A nanobody against an ester cyclase

The target was an ester cyclase from an Anaerolineales bacterium.

Target sequence, possibly a single domain of the protein: MSSEQNKQIVRRFVAAGINGVDLATFDELVAEDVDFDAPPGLPRSREGWKQNRLLLQSGFPDAYWAEESVIGEGDTVVWRGVMTGTHTGDFFGIPATGRQIAVTATSMLRVQDGKIVWQRMNSDDLGMMTQLGVVTLPM

Starting nanobody sequence, numbered sequentially rather than by an antibody scheme: EVQLVESGGGLVQAGGSLRLFCAASGFTSSNDLIAWLRQAPGKRREWVALIIGSTVLSYADSVKDRFTISRDNAKNTVSLQMNSLKPEDTAIYFCARLRGFFFSLWGQGTQVTVSS

Predicted starting complex, target first:
């Protein structure tokens, strides 16, 4: 598939599969054995990725991934955007703070035969902890 | 394959001290956000201390001034020195890496039991 087609697969995945919680789109666009950046307690698989998304939603029920840019080269797509949400649930032992966050993230994905097969993400996790009030950076 | 492995847990009398270790393998953790968390019986997991590289970022109020987090870059190890231990510090202690909005890499945990 072209790099433009691969970019659109990733855009649909984020808009419908992630933000829209459309499990049919998730199943359509993600390989069953996808090698995503899973924590050790979750399998590297489509079902593991669905579970990982629910972990984020448990702390931030209104979590939303706002696209800023998408680039593609060959089978590789890079998605960059901002995760927004309100901290109204427990998040790894951080009790709900009621704070709103806006945290940048960059995700690198690979698409083969119309399906996402691999993903790695970096995000501003220190910025998140600062916005939640867990961390106060020294002056 | 990347791993975090905790050690140093045990049984200690109230008022005592214990040192926990979190060894990273398969990656160099010197620029990562590493946390100690704990889970007491019947309780939700709570964070305890947070470090990035060798810079201490935060302590939970319940352990402030009693616990010290530090990093030994040569050994690729994060430590938690626990002083003036109380029975309420009894928990399984985990170290974890915060990456991609999650504590996405966890050790197996090490039990700390503080008897009164």

All structures and effects on binding described here were computed, and none was measured.

The first mutant, L33G/L57N, was compared with the starting design as the baseline, and the advantage in predicted binding went to the baseline. Leu33 in the binder's CDR1 had rested against target Leu126, and Leu57 in CDR2 against target Leu126 and Val135. With glycine and a polar amide in their places, the nanobody could not be placed reliably. Loss of cover for this hydrophobic patch was a likely cause, although the two mutations could not be judged separately.

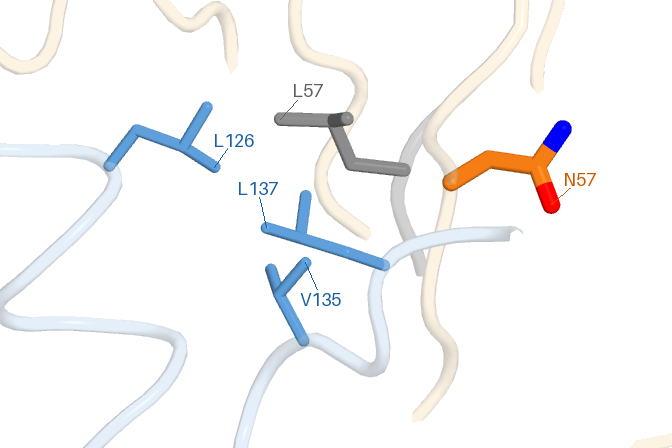
The L57N site with target Leu126, Val135 and Leu137, showing the old side chain in gray, the new one in orange and the target's residues in blue. Only one of the repeated predictions is pictured each time, with dashes for its possible hydrogen bonds; the discussion ignores those that don't recur across predictions.

D32S/F101S appeared highly detrimental to predicted binding. Asp32 in CDR1 had made no lasting contact with the target. Phe101 in CDR3, however, had occupied a pocket formed by target Trp65, Met83, Val103, Ala105, Met121, Ser123 and Met128, with its backbone hydrogen-bonded to target Asp125. The mutant yielded no dependable complex. A small hydroxyl side chain seemed a poor substitute for a ring in such nonpolar surroundings, though D32S may have contributed.

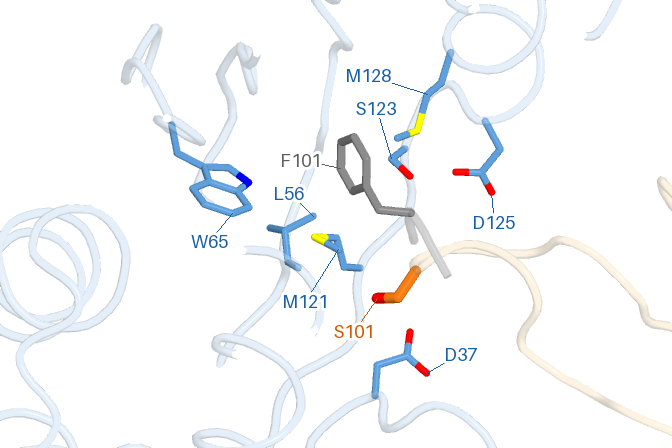
The F101S site with target residues including Leu56, Trp65, Met121 and Met128.

Engineered into the baseline, the S104T mutation roughly preserved modelled binding. Ser104 in CDR3 had only grazed target Pro39 and Pro40. Threonine, larger by a methyl group, settled against Pro40, while binder Phe101 lost contact with target Ala105. These small changes may have offset each other, and the mutation was not kept.

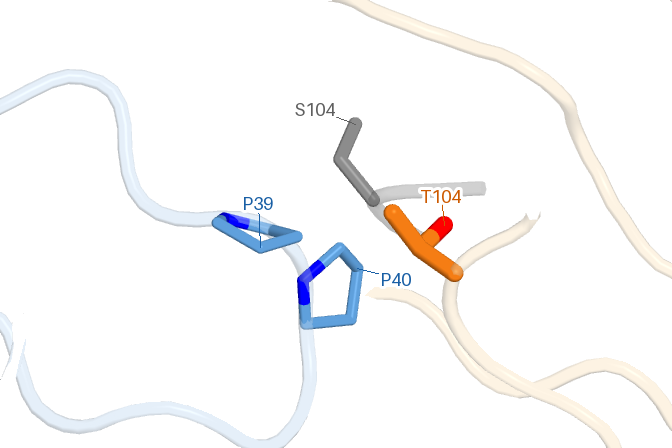
The S104T site beside target Pro39 and Pro40.

For L50I/L98V, the computed effect on binding was unfavorable. Leu50 in CDR2 had lightly brushed target Met129 and Val135, and Leu98 in CDR3 had lain against the target's helical residues Asp125 and Met129. Both replacements were hydrophobic, yet no convincing binding mode emerged. Branching close to the backbone, or the shorter reach of valine, may have spoiled the fit.

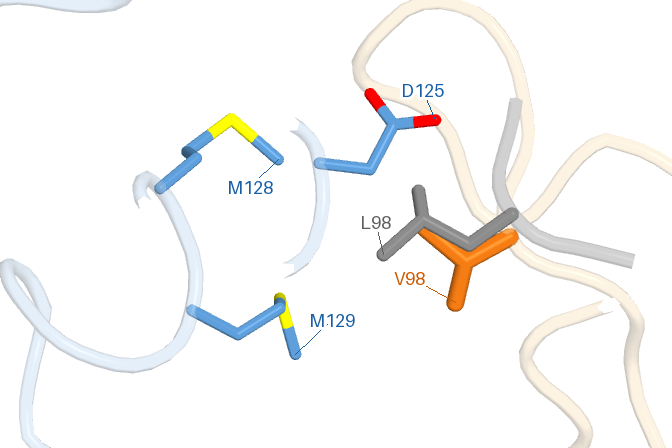
The L98V site with target Asp125, Met128 and Met129.

When F101S alone was set against the baseline, predicted binding favored the baseline. Serine could hardly span the pocket that the binder's ring had filled between target Trp65, Met83 and Met128, and the nanobody's position became uncertain. This mutation was therefore damaging by itself. The loss was smaller than with D32S/F101S, suggesting an added cost of D32S that the contacts did not explain.

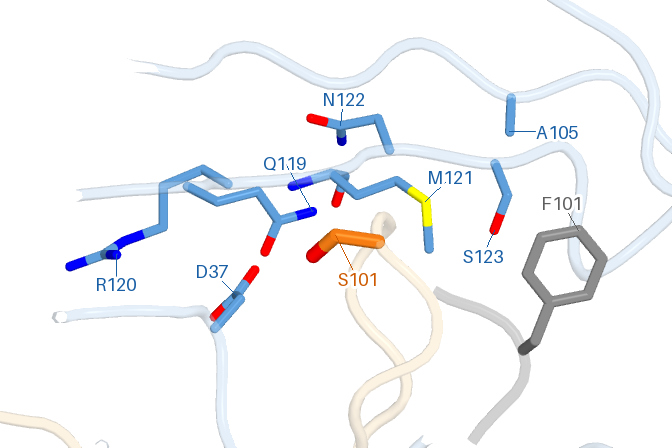
The F101S mutant laid onto the baseline's pose, with target residues including Ala105, Met121 and Ser123.

L98Q/L105W appeared detrimental to computed binding. In the baseline's CDR3, Leu98 had met target Asp125 and Met129, and Leu105 had met target Pro40. The mutant had no well-defined placement. Glutamine may have been too polar beside the methionine, or tryptophan too bulky beside the proline, but the pair did not distinguish these explanations.

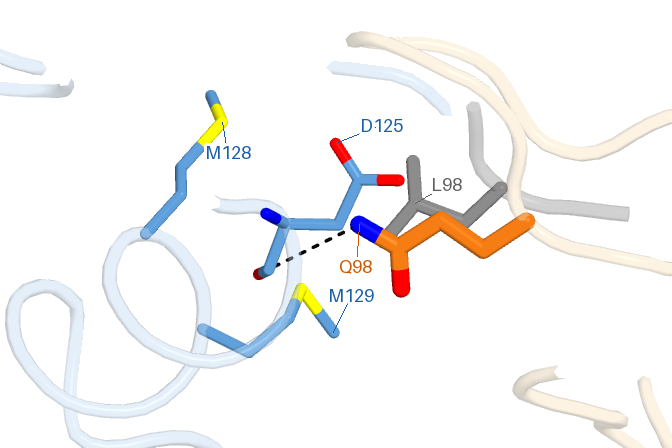
The L98Q site with target Asp125, Met128 and Met129.

Introduced into the baseline, L33Y was predicted to loosen binding. The CDR1 leucine had made an aliphatic contact with target Leu126, whereas tyrosine gave no trustworthy model of the complex. A larger, rigid ring with a polar tip perhaps fitted this site poorly.

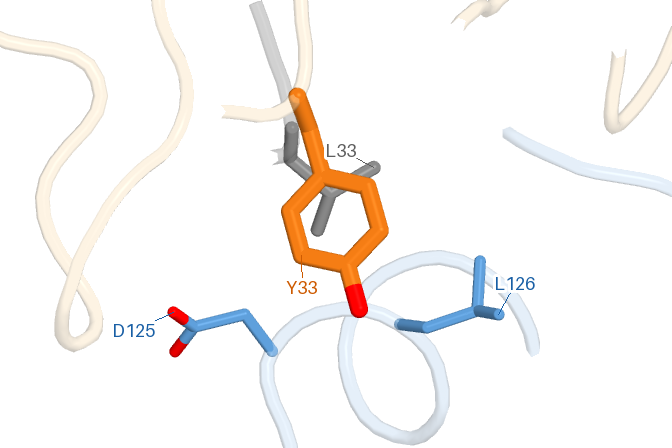
The L33Y site beside target Asp125 and Leu126.

The predicted effect of G100N on binding was strongly favorable. Gly100 in CDR3 had offered only backbone hydrogen bonds, to target Ser123 and Asp125. Asparagine kept the bond to Asp125, lay against target Met121, and formed hydrogen bonds with the backbone of Met121 and with both the backbone and side chain of Ser123. An amide can both donate and accept hydrogen bonds, which probably suited this target strand.

Elsewhere, binder Arg99 gained a salt bridge to target Asp37, and framework residues Leu37 and Arg44 gained contacts with target Ile94 and Pro95, respectively. The G100N mutant became the baseline.

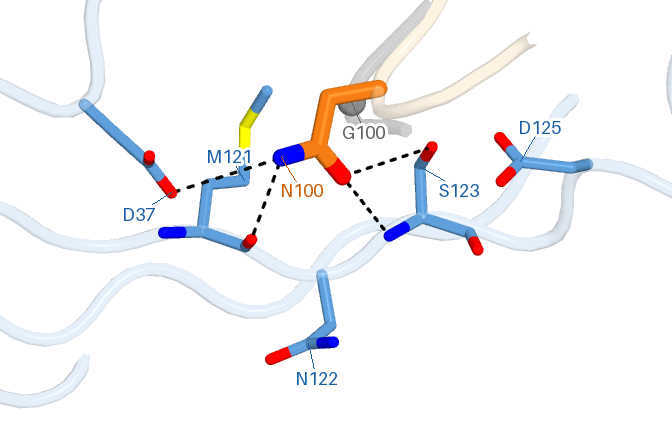
The G100N site with target Asp37, Met121, Asn122, Ser123 and Asp125.

Between L98K/S104Y and the new baseline, the advantage in modelled binding lay heavily with the baseline. Binder Leu98 had contacted target Asp125 and Met129, and binder Ser104 now sat against target Pro39. No reliable arrangement was found for the mutant. Although lysine might in principle have paired with Asp125, burying its charge or accommodating a tyrosine near Pro39 may have cost more.

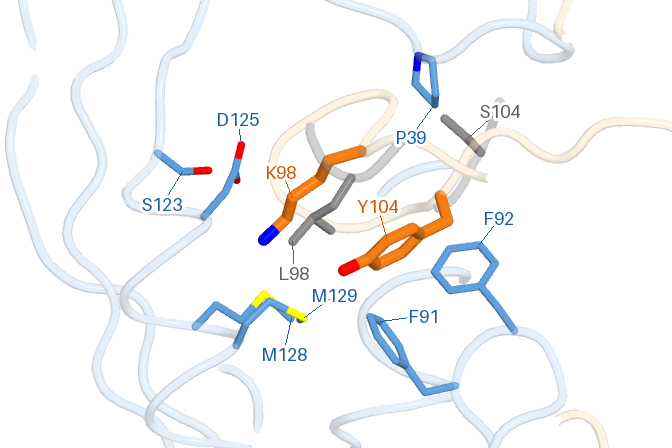
The L98K/S104Y mutant laid onto the baseline's pose, with target residues including Pro39, Phe92, Asp125 and Met129.

F101I/F102M appeared harmful to predicted binding. Binder Ile101 retained much of the pocket and made backbone hydrogen bonds to target Ser123 and Asp125, but did not reach target Ala105 or Met121. Next to it in CDR3, Phe102 had touched target Asn52, Leu55, Leu56 and Phe92, and methionine exchanged the Asn52 contact for one with target Phe91. Binder Asn100 also lost a hydrogen bond to Ser123. Incomplete filling of the pocket was a plausible cause, though neither mutation was tested alone.

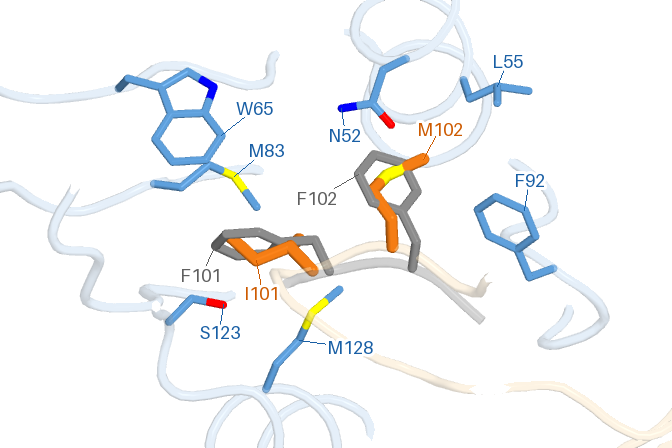
The F101I/F102M sites with target residues including Asn52, Leu55, Trp65, Met83 and Phe92.

Built into the baseline, F101G greatly weakened computed binding. Glycine made a backbone hydrogen bond to target Asp125 but none of the ring's packing contacts. The framework suffered too, as binder Leu37, Arg44 and Arg45 lost interactions with target Ile94, Pro95 and Phe92, respectively. Phe101 thus seemed to anchor parts of the interface well beyond its own pocket.

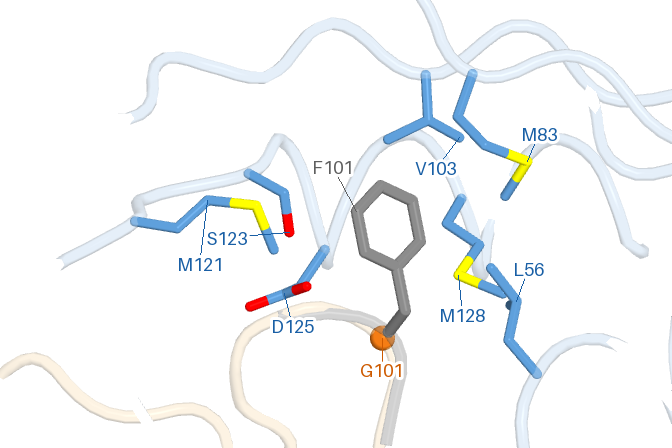
The F101G site with target residues including Met83, Val103, Met121 and Met128.

For N100Y/F102L, the modelled effect on binding was favorable. Binder Tyr100 gave up the amide's hydrogen bonds but held target Ser123 and Asp125 through its backbone and stayed against target Met121. It also reached the target loop at Asp37, Ala38 and Pro39, hydrogen-bonding to Asp37. Binder Leu102 kept all of the phenylalanine's partners and added target Pro39 and Phe91, so an aromatic ring seemed unnecessary there.

Nearby, binder Phe101 traded its contact with Met121 for packing against target Asp124 and Asp125, and binder Ser104 gained a hydrogen bond to the backbone of target Pro40. Binder Arg99 lost its salt bridge, and binder Leu33 a contact with Asp125. Broader engagement of the target loop may have outweighed these losses, but the credit could not be divided between the mutations. Both were carried forward as the baseline.

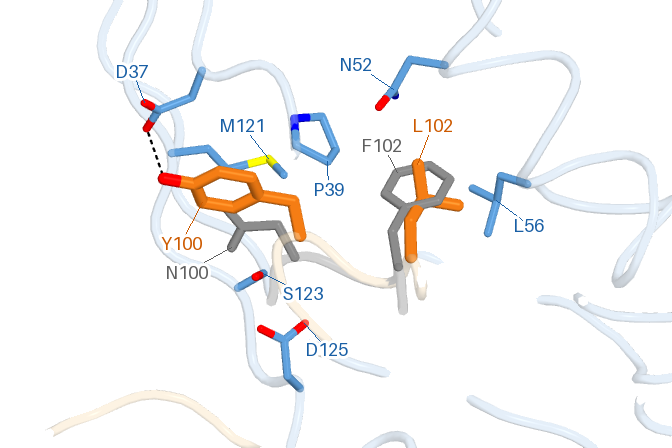
The N100Y/F102L sites with target residues including Asp37, Pro39, Asn52, Leu56 and Met121.

Against this baseline, S58N/L102G was at a disadvantage in predicted binding. Ser58 in CDR2 had bonded to the backbone of target Val134. Asparagine bonded instead to that of target Thr136 and touched the adjacent Leu137 and Pro138. Binder Gly102 surrendered the leucine's packing and only skimmed target Phe91, Phe92 and Met129.

The nanobody also shifted. Its Leu33 gained contact with target Leu126, and its Trp47 gained interactions with target Val134 and Val135, while its Leu37 and Arg45 lost interactions along the target loop from Phe92 to Ile94. The new contacts apparently did not make up for the old.

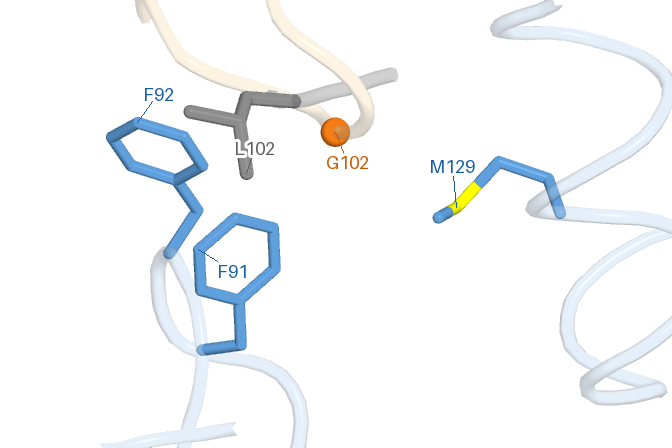
The L102G site, with the previous binder laid onto the new pose, beside target Phe91, Phe92 and Met129.

L102A appeared detrimental to modelled binding. Alanine still touched target Phe91 and Phe92 but no longer reached target Pro39 or the helix bearing Asn52, Leu55 and Leu56. The nanobody shifted with the same gains and losses elsewhere as in S58N/L102G. Shortening residue 102 was thus enough to move it, suggesting that a large side chain there braced the binder between the target's helix and loops.

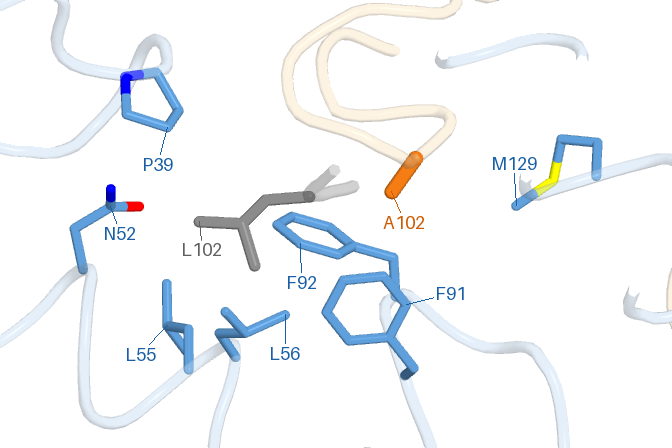
The L102A site with target residues including Pro39, Leu55, Leu56, Phe91 and Phe92.

Engineered into the baseline, L98H/F101S was predicted to loosen binding severely. The mutations removed both the binder leucine lying against target Asp125 and Met129 and the ring lodged among target Trp65, Met83, Val103 and Met128. No credible complex resulted. This agreed with the earlier serine mutants at position 101, and the histidine's share of the loss remained unknown.

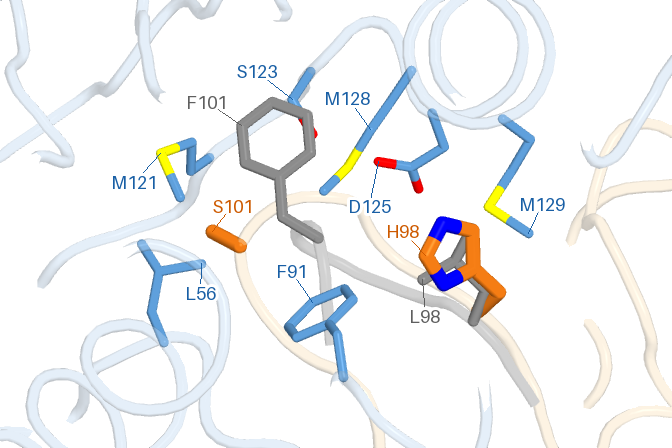
The L98H/F101S sites with target residues including Leu56, Asp125, Met128 and Met129.

The computed effect of F101G on binding, now alongside Tyr100 and Leu102, was strongly unfavorable. Binder Phe101 had filled its pocket and also lain against target Asp124 and Asp125. Without the ring, the nanobody could not be positioned with any certainty. Its new neighbors evidently could not compensate for an empty pocket.

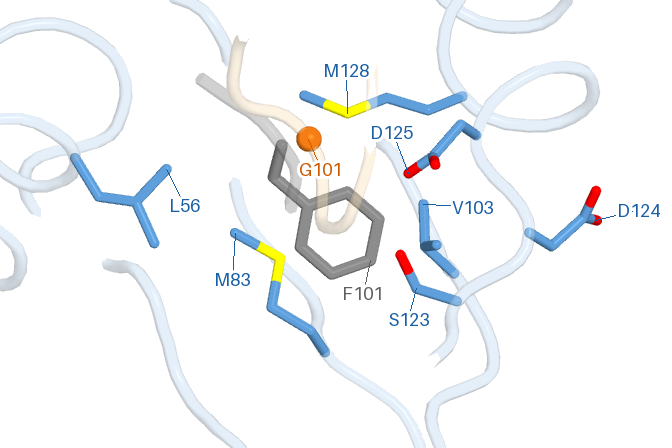
The F101G site with target residues including Met83, Val103, Asp124, Asp125 and Met128.

The best design overall was the N100Y/F102L mutant, which differed from the starting nanobody by G100Y/F102L. Its predicted binding was far better than that of the start, and its interface was modelled with confidence.

Final nanobody sequence: EVQLVESGGGLVQAGGSLRLFCAASGFTSSNDLIAWLRQAPGKRREWVALIIGSTVLSYADSVKDRFTISRDNAKNTVSLQMNSLKPEDTAIYFCARLRYFLFSLWGQGTQVTVSS

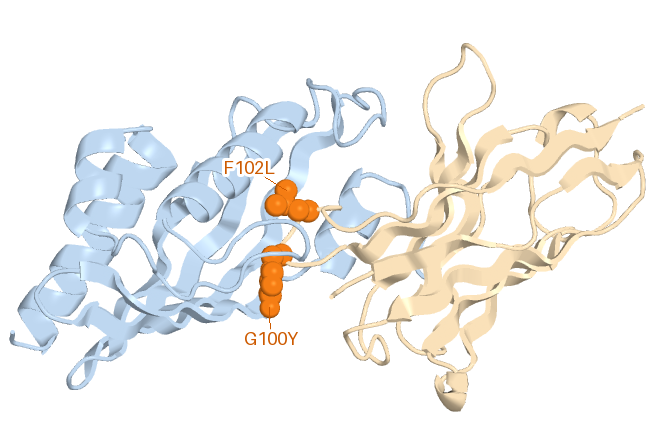
The whole final complex, with the target in pale blue, the binder in pale orange and the side chains changed by G100Y/F102L as orange spheres.

Taken together, the predictions favored an interface centered on binder positions 100 to 102 in CDR3. Position 101 called for phenylalanine in the pocket lined by target Trp65, Met83, Val103 and Met128. Position 100 benefited from a side chain able both to pack and to form hydrogen bonds: asparagine along the target strand or, better still when paired with Leu102, tyrosine reaching target Asp37. Position 102 needed a hydrophobic side chain, such as leucine or phenylalanine, large enough to bridge target Leu55, Leu56 and Phe92.

Around this core, the favored design kept its Leu98 against target Met129, its Leu57 against target Leu126 and Val135, and its framework residues Leu37, Arg44, Arg45 and Trp47 along the target loop from Phe92 to Pro95. The predictions argued most directly against serine or glycine at binder position 101, alanine at 102 and tyrosine at 33. Every mutant that replaced Leu98 also fared worse, although each carried a second mutation, so the case for keeping that leucine was consistent but less direct.